Interviewer: The target is a DUF7344 domain-containing protein from Natronoarchaeum: MVGTTTDTAAIAPLAHERRRTVLRRLREYGMPMTLADLADEVVGSENDEPVPELSGEEVTRVAARLHHVDLPKLAEAGFLTYDLQTNVVRLSERGETFDYETIPMAMP

The starting binder is a nanobody, numbered sequentially rather than by an antibody scheme: QVQLVESGGGLVQPGGSLRLSCAASGFIFSESLMYWVRQAPGKGPEWLSHMMALVDKKKYTDSVKGRFTISRDNAKNTLYLQMNSLKPDDTAVYYCVARVGGIPVKRYWGQGTQVTVSS

This is the structural model for those sequences.
């Protein structure tokens, strides 16, 4: 089947590991997630431990970055919607189906 | 104002059961991540269990899995922890914790309820 050619600017947000983690967790659960739930999942994934961090400082920092940077960039690129009044994140159809695992990661 | 009030603690013999409750107010309970955490004398806090807000997902630390059950009643704004097969090592102050969505995401703790498992 013919692959879909994607504008480099449209996929640049996915050259970031945390943003791929966001999409993977939303796909895995198949349901919308609150910012708080998502931040806990991201911290667990980044620490390679499924148990949420008790201190809360790392979760608070990750949630703030998700809110101010990562979720807006993913929403702008059409992979999810983020409702600022409820802080609920939902995958879009593109976010559910797009194959981003073949896109190179951004270098530091 | 956010309030979390735990109840249901007490003295129980090994092998016994207790049900803890956490009455919540001042935030949208049904949209909040809820936790049970305990702190034994002289130790740091230990996460036991949590429930996600929208996804029907419950998680437990290994030491309580199969013995403790977390649940919530969104109509009553109440979180529960059913504790069965209690052991002396379960002696601790038990806390209800909420992570409330917003900016920033805020963590709130209750005042705790004492559970003592002793002969």
């Amino acid at each position: 089947m013919v692959g879909t050619t994607t504008d480099t600017a449209a996929i640049a947000p996915l050259a970031h590991e945390r943003r791929r983690t966001v999409l993977r967790r939303l796909r895995e659960y198949g349901m919308p997630m609150t910012l708080a739930d998502l931040a806990d999942e991201v911290v667990g994934s980044e620490n390679d431990e499924p148990v949420p961090e008790l201190s809360g400082e790392e979760v608070t920092r990750v949630a703030a970055r998700l809110h101010h940077v990562d979720l807006p960039k993913l929403a702008e690129a059409g992979f999810l919607t983020y409702d600022l009044q409820t802080n609920v994140v939902r995958l879009s159809e593109r976010g559910e189906t797009f194959d981003y695992e073949t896109i190179p990661m951004a270098m530091p | 104002q956010v309030q979390l009030v735990e109840s249901g603690g007490g003295l129980v013999q090994p092998g016994g059961s207790l049900r803890l409750s956490c009455a919540a107010s001042g935030f949208i309970f049904s949209e909040s991540l809820m936790y049970w955490v305990r702190q034994a004398p002289g130790k740091g806090p230990e996460w036991l269990s949590h429930m996600m807000a929208l996804v029907d997902k419950k998680k437990y630390t290994d030491s309580v899995k199969g013995r403790f059950t977390i649940s919530r009643d969104n109509a009553k704004n109440t979180l529960y922890l059913q504790m069965n097969s209690l052991k002396p090592d379960d002696t601790a102050v038990y806390y209800c914790v909420a992570r409330v969505g917003g900016i920033p995401v805020k963590r709130y703790w209750g005042q705790g309820t004492q559970v003592t498992v002793s002969s």

Where do they meet?

Designer: Every structure and binding outcome here is a computer prediction, not a measurement. The binder's CDR2 loop lies against target Y29, M33 and the acidic D37 and E41. Binder L33, Y35 and R99 gather around target D40, while CDR3 reaches target V59, A63 and H67.

Interviewer: What happens in the first trial, M52Y+K57V+R107Y?

Designer: It is predicted to bind far better and becomes the best design so far. In CDR2, tyrosine 52 keeps most of methionine's packing and adds hydrogen bonds to target D40 and E41, plausibly because its hydroxyl suits carboxylates. Valine 57 rests on target Y29, as lysine did. In CDR3, tyrosine 107 trades arginine's backbone hydrogen bonds for packing against target L54. No substitution can take the credit alone.

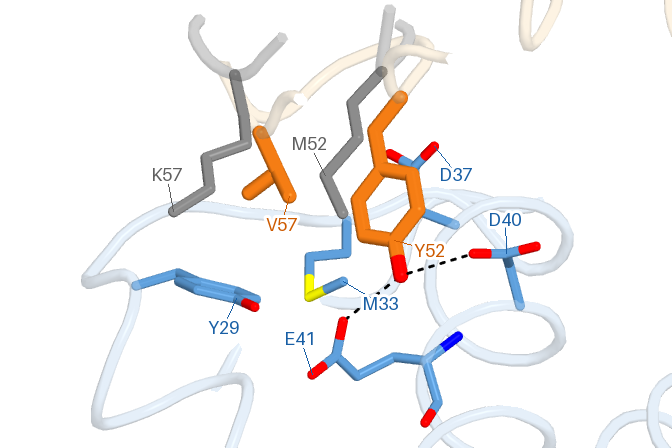
M52Y+K57V beside target Y29, D40 and E41, with old side chains gray, new ones orange and target residues blue. Each close-up shows one of several predicted models, with close polar atoms joined by dashes; the discussion ignores those that don't recur across predictions.

Interviewer: Building on that, what about A53G+V55G+Y107R?

Designer: It comes out far behind in the prediction. Position 53 loses its backbone hydrogen bond to target D37, and glycine 55 gives up nearly all of valine's contact with target Y29, M31 and M33. Arginine 107 bonds to the target backbone as the binder repositions. The glycines may also loosen CDR2.

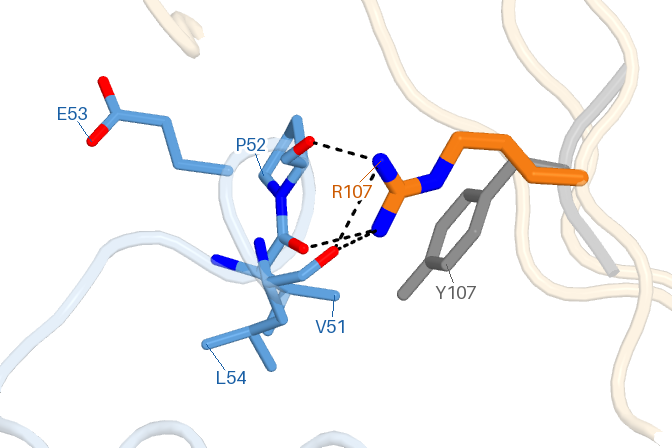
Y107R near target V51, P52 and L54, with the old binder overlaid on the new pose.

Interviewer: And Y52K+I103L?

Designer: It is predicted to bind worse. Lysine 52 forms salt bridges with target D40 and E41 but loses the ring's contact with M33, while leucine 103 keeps isoleucine's partners. Complementary charge seems an incomplete replacement for tyrosine.

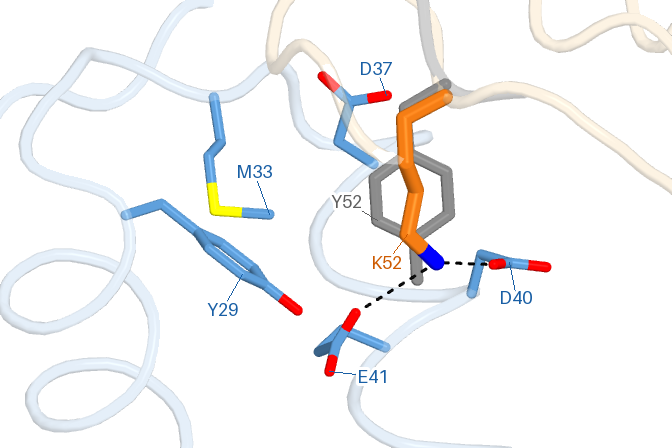
Y52K beside target M33, D40 and E41.

Interviewer: How does V55N+V105I fare?

Designer: It is far inferior by the score. Asparagine 55 gains a hydrogen bond to the backbone of target P32 but drops valine's contacts with Y29 and M33. Isoleucine 105 additionally reaches target A36, while binder H50 loses its bond to target D40. These mixed changes don't single out a cause.

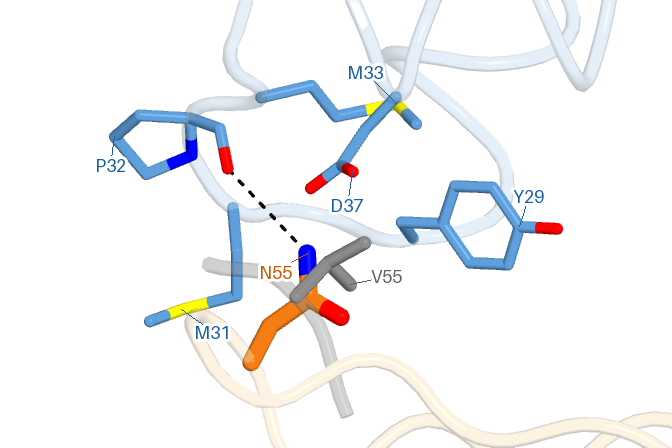
V55N among target Y29, M31, P32 and M33.

Interviewer: What about L33P+Y52V?

Designer: The pair is predicted to be very harmful. In CDR1, proline 33 loses leucine's contact with target D40. Valine 52 touches only target D37, apparently too short to span the patch, and its side chain cannot donate hydrogen bonds.

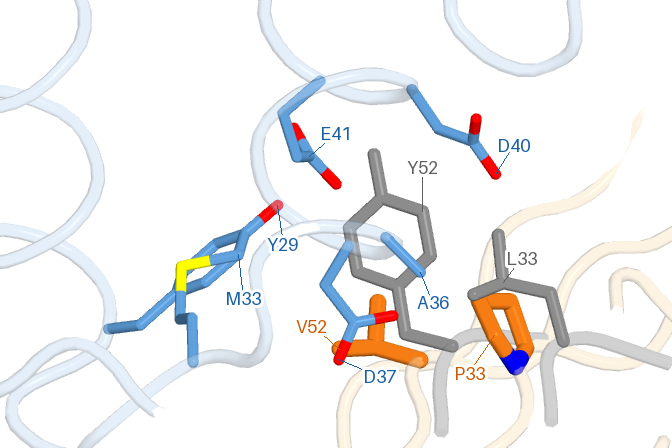
L33P+Y52V facing target A36, D37, D40 and E41.

Interviewer: And Y52W+L54P+I103F?

Designer: It is predicted to bind far worse. Tryptophan 52 lies toward target Y29 and M31, without tyrosine's bonds to the acids. Proline abandons binder L54's hold on target P32, M33, T34 and V88. The binder sits differently, with phenylalanine 103 leaving target H67 and reaching L35 and A36.

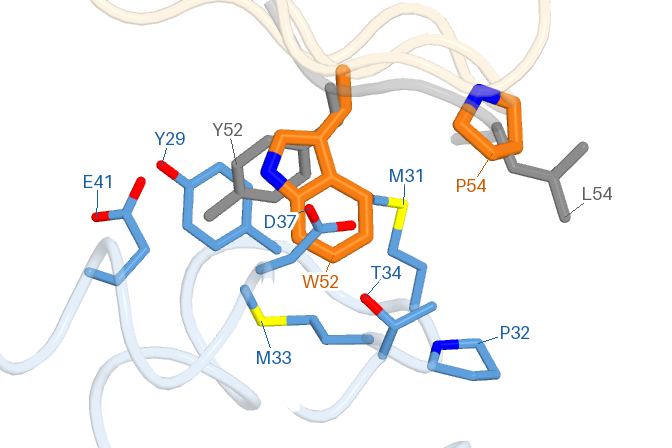
Y52W+L54P near target Y29, M33 and T34, with the old binder overlaid on the new pose.

Interviewer: What does V55T+V57G+V105I do?

Designer: It falls far behind in the prediction. Threonine 55 hydrogen-bonds to target Y29 but loses M33, and glycine 57 only grazes the target Y29 ring that valine covered. Isoleucine 105 again adds target A36. Thinner nonpolar packing by CDR2 may be the cost.

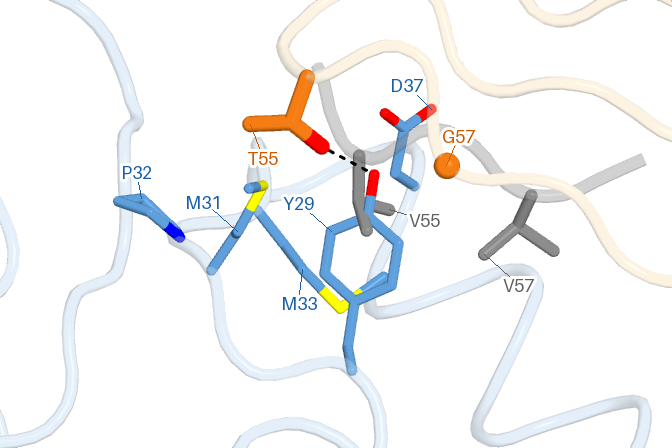
V55T+V57G beside target Y29, M31 and M33.

Interviewer: How about L33P+Y52N+V57A?

Designer: By the score, it is far inferior. Asparagine 52 keeps a hydrogen bond to target E41 but misses D40 and M33. Proline 33 also loses target D40, while alanine 57 still meets Y29. A small polar group seems to do only part of tyrosine's job.

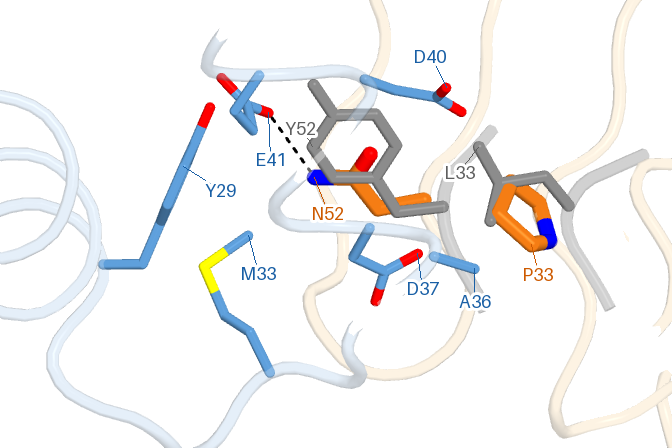
L33P+Y52N near target M33, D37, D40 and E41.

Interviewer: And Y52D+D56R+R99E?

Designer: It is predicted to bind far worse, and its placement is too uncertain to describe new contacts. Previously, binder Y52 bonded to the target's acids, R99 lay against target A36 and V59, and binder D56 had no stable partner. Negative charges at 52 and 99 probably repel the acidic patch.

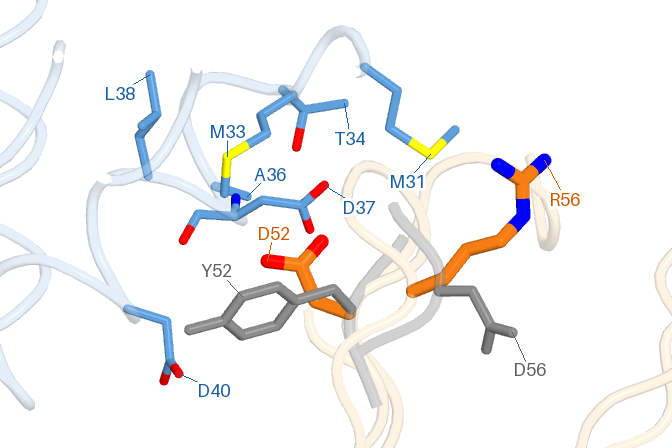
Y52D+D56R near target M33, D37 and D40, with the variant overlaid on the earlier design's pose.

Interviewer: What comes of P104T+Y107R?

Designer: It comes out behind in the prediction. Position 104 only brushes target T60 either way. Arginine 107 replaces ring packing against target L54 with a bond to its backbone, and binder V37 loses that leucine too, suggesting that covering it matters.

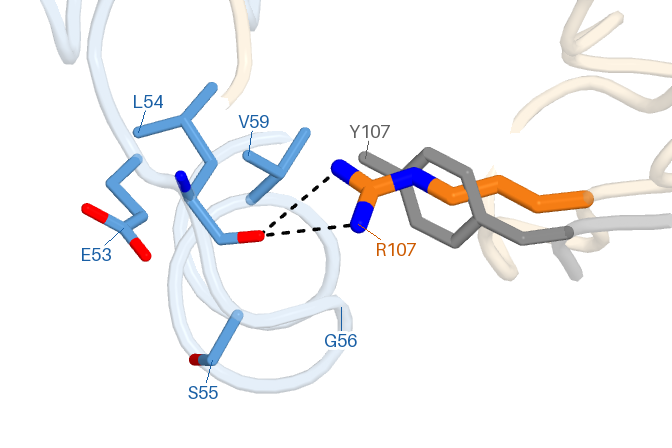
Y107R beside target L54, S55 and V59.

Interviewer: And G101D+V105I?

Designer: It comes out ahead in the prediction and is now the best design so far. In CDR3, where glycine had no lasting contact, aspartate 101 bonds to the backbone of target A36 and touches N87. Isoleucine 105 trades target V59 and T60 for A36 and A63. V105I also appears in losing trials, so the gain may come from the aspartate or the combination.

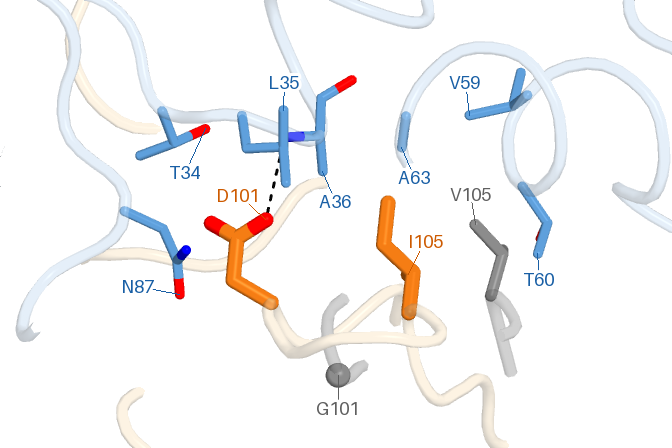
G101D+V105I near target A36, A63 and N87.

Interviewer: From there, what about V55N+I103V+P104I?

Designer: It is predicted to bind worse. Asparagine 55 exchanges target Y29 for a bond to the P32 backbone. The shorter valine 103 loses target H67, and isoleucine 104, like proline, hardly reaches T60. The binder also moves, taking its V37 and P45 off target L54.

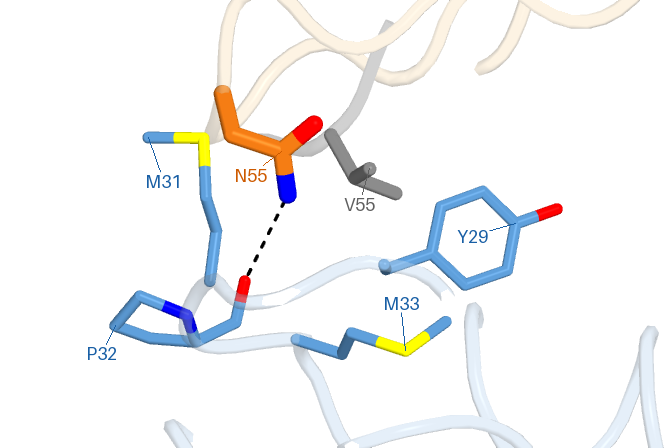
V55N beside target Y29, M31 and P32.

Interviewer: And L33A+V55N+P104I?

Designer: It is predicted to bind better, making it the best design so far. Alanine 33 gives up leucine's contacts with target A36 and D40, while positions 55 and 104 behave as in the previous trial. The binder resettles, with its Y35 bonding to target D40 and its H50 to target Y29. A smaller residue 33 may make room for this, though the two trials also differ in keeping binder I103.

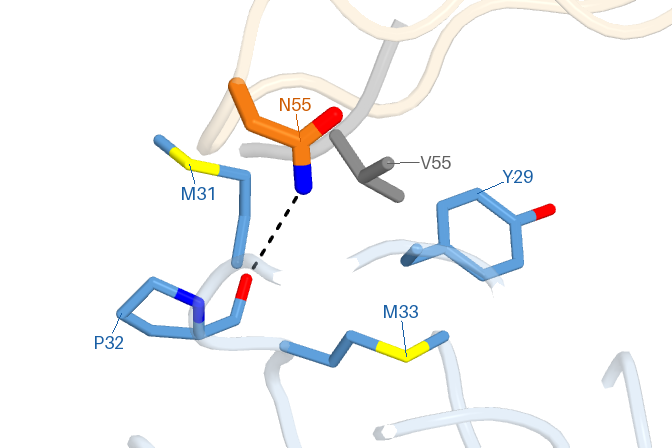
V55N with target Y29, M31, P32 and M33.

Interviewer: On that design, what does Y52K+R99M+Y107W do?

Designer: It is far inferior by the score, and no reliable arrangement emerges. Binder Y52, R99 and Y107 all made hydrogen bonds or salt bridges with target D40, so replacing them together plausibly dismantles that network.

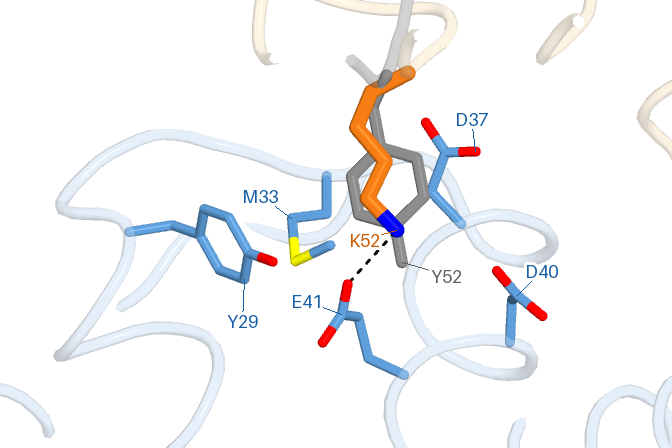
Y52K near target D37, D40 and E41.

Interviewer: How about Y52G+V57K+Y107R?

Designer: The set is predicted to be very harmful. Glycine 52 forfeits almost all of tyrosine's contacts. Lysine 57 adds a bond to the backbone of target Y29. Arginine 107 forms a salt bridge with target D40 and keeps L54, but loses S55, G56 and V59. The new polar contacts apparently cannot replace the rings.

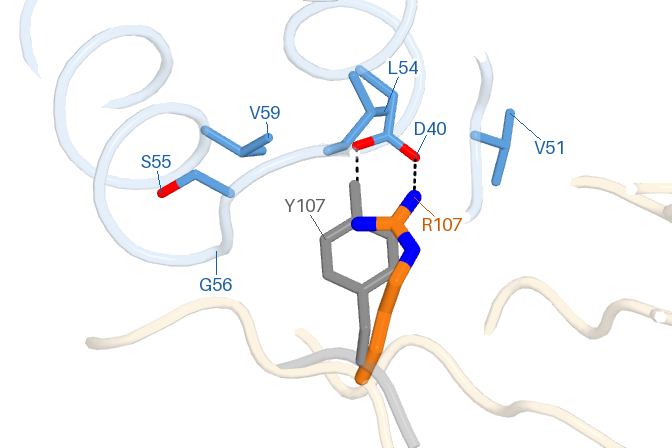
Y107R among target D40, L54, G56 and V59.

Interviewer: And Y52F+I105L+Y107W?

Designer: It is predicted to bind far worse. Phenylalanine 52 keeps tyrosine's packing but, lacking the hydroxyl, loses the bonds to target D40 and E41. In an altered pose, leucine 105 retains only target A36, and tryptophan 107 only target L54. This suggests the hydroxyls matter, without isolating them.

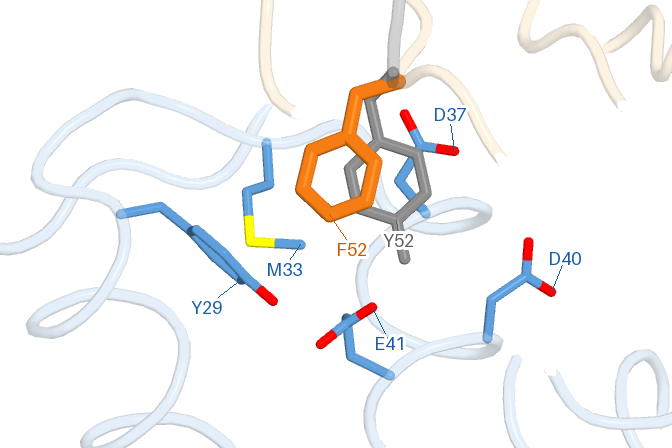
Y52F facing target M33, D40 and E41.

Interviewer: What happens with L54K+I104T+I105F?

Designer: It lands behind in the prediction. Binder L54 nestled against target P32, M33, T34 and V88, whereas lysine merely skims T34. Threonine 104 gains contact with target T60, and phenylalanine 105 adds A63. Losing the leucine's nonpolar fit may outweigh those additions.

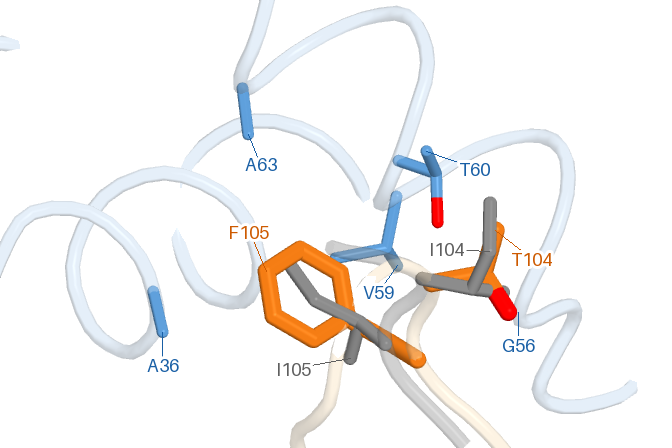
I104T+I105F beside target A36, V59, T60 and A63.

Interviewer: What about Y52L+D101P+I104L?

Designer: It is far inferior by the score. Leucine 52 keeps target Y29, M33 and D37, but its side chain cannot hydrogen-bond to D40 or E41. Proline 101 loses target A36, and position 104 remains marginal. Packing alone again seems insufficient at 52, though proline could also distort CDR3.

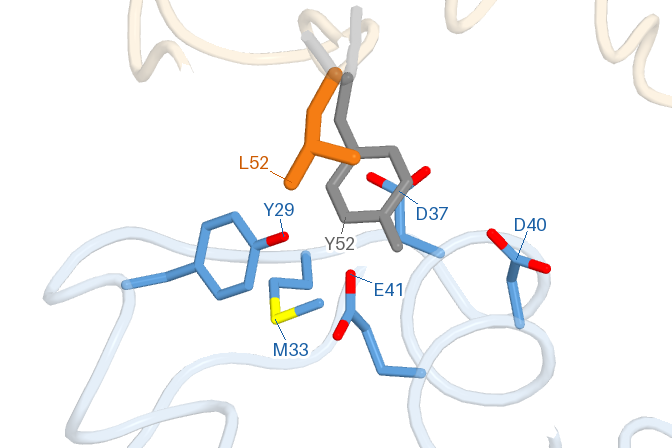
Y52L near target Y29, M33, D37 and E41.

Interviewer: And Y52R+K59Y+I105L?

Designer: It is predicted to bind far worse. Arginine 52 forms salt bridges with target D37, D40 and E41 but loses M33. Tyrosine 59 meets target Y29 more loosely than lysine did, while leucine 105 keeps isoleucine's partners. The contacts don't fully explain so large a drop.

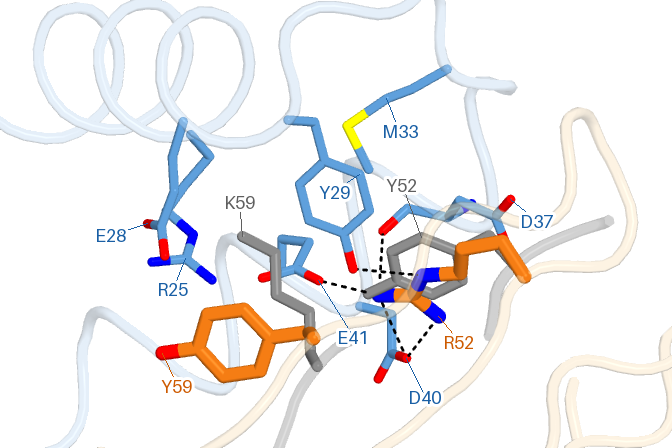
Y52R+K59Y among target R25, Y29, D37, D40 and E41.

Interviewer: Which design is best overall?

Designer: The one carrying L33A+M52Y+V55N+K57V+G101D+P104I+V105I+R107Y. It is predicted to bind far better than the start, with a confidently modelled interface.

Its sequence is: QVQLVESGGGLVQPGGSLRLSCAASGFIFSESAMYWVRQAPGKGPEWLSHMYALNDVKKYTDSVKGRFTISRDNAKNTLYLQMNSLKPDDTAVYYCVARVDGIIIKYYWGQGTQVTVSS

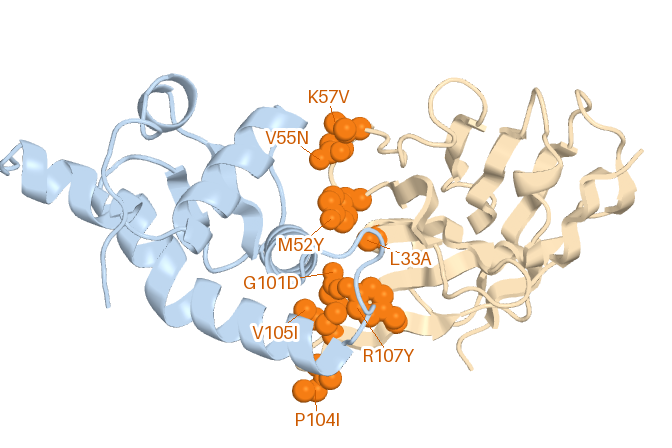
The final complex, with the target pale blue, the binder pale orange and side chains that differ from the start as orange spheres.

Interviewer: What does this target want from a binder?

Designer: The predictions favor side chains that hydrogen-bond to its acidic helix while covering the nonpolar surface nearby. Binder Y52 does both, bonding to target D40 and E41 and lying against Y29 and M33. Binder Y107 links target D40 to the stretch from L54 to V59, while binder Y35 and the positively charged R99 complete the network around the acids.

Around that center, they favor aliphatic side chains: binder L54 against target P32 through T34 and V88, binder V57 against target Y29, and binder I105 against target A36 and V59. The binder's A33, N55, D101 and I104 are supported only in combination, and N55 also appears in designs that fall behind.

Since substitutions always come in groups, individual roles remain inferences. Still, every trial replacing tyrosine at 52 or 107 is predicted to bind worse, even with another aromatic or a complementary charge. The predictions also favor avoiding new glycines in CDR2, proline or lysine at binder position 54, and negative charges facing the target's acids.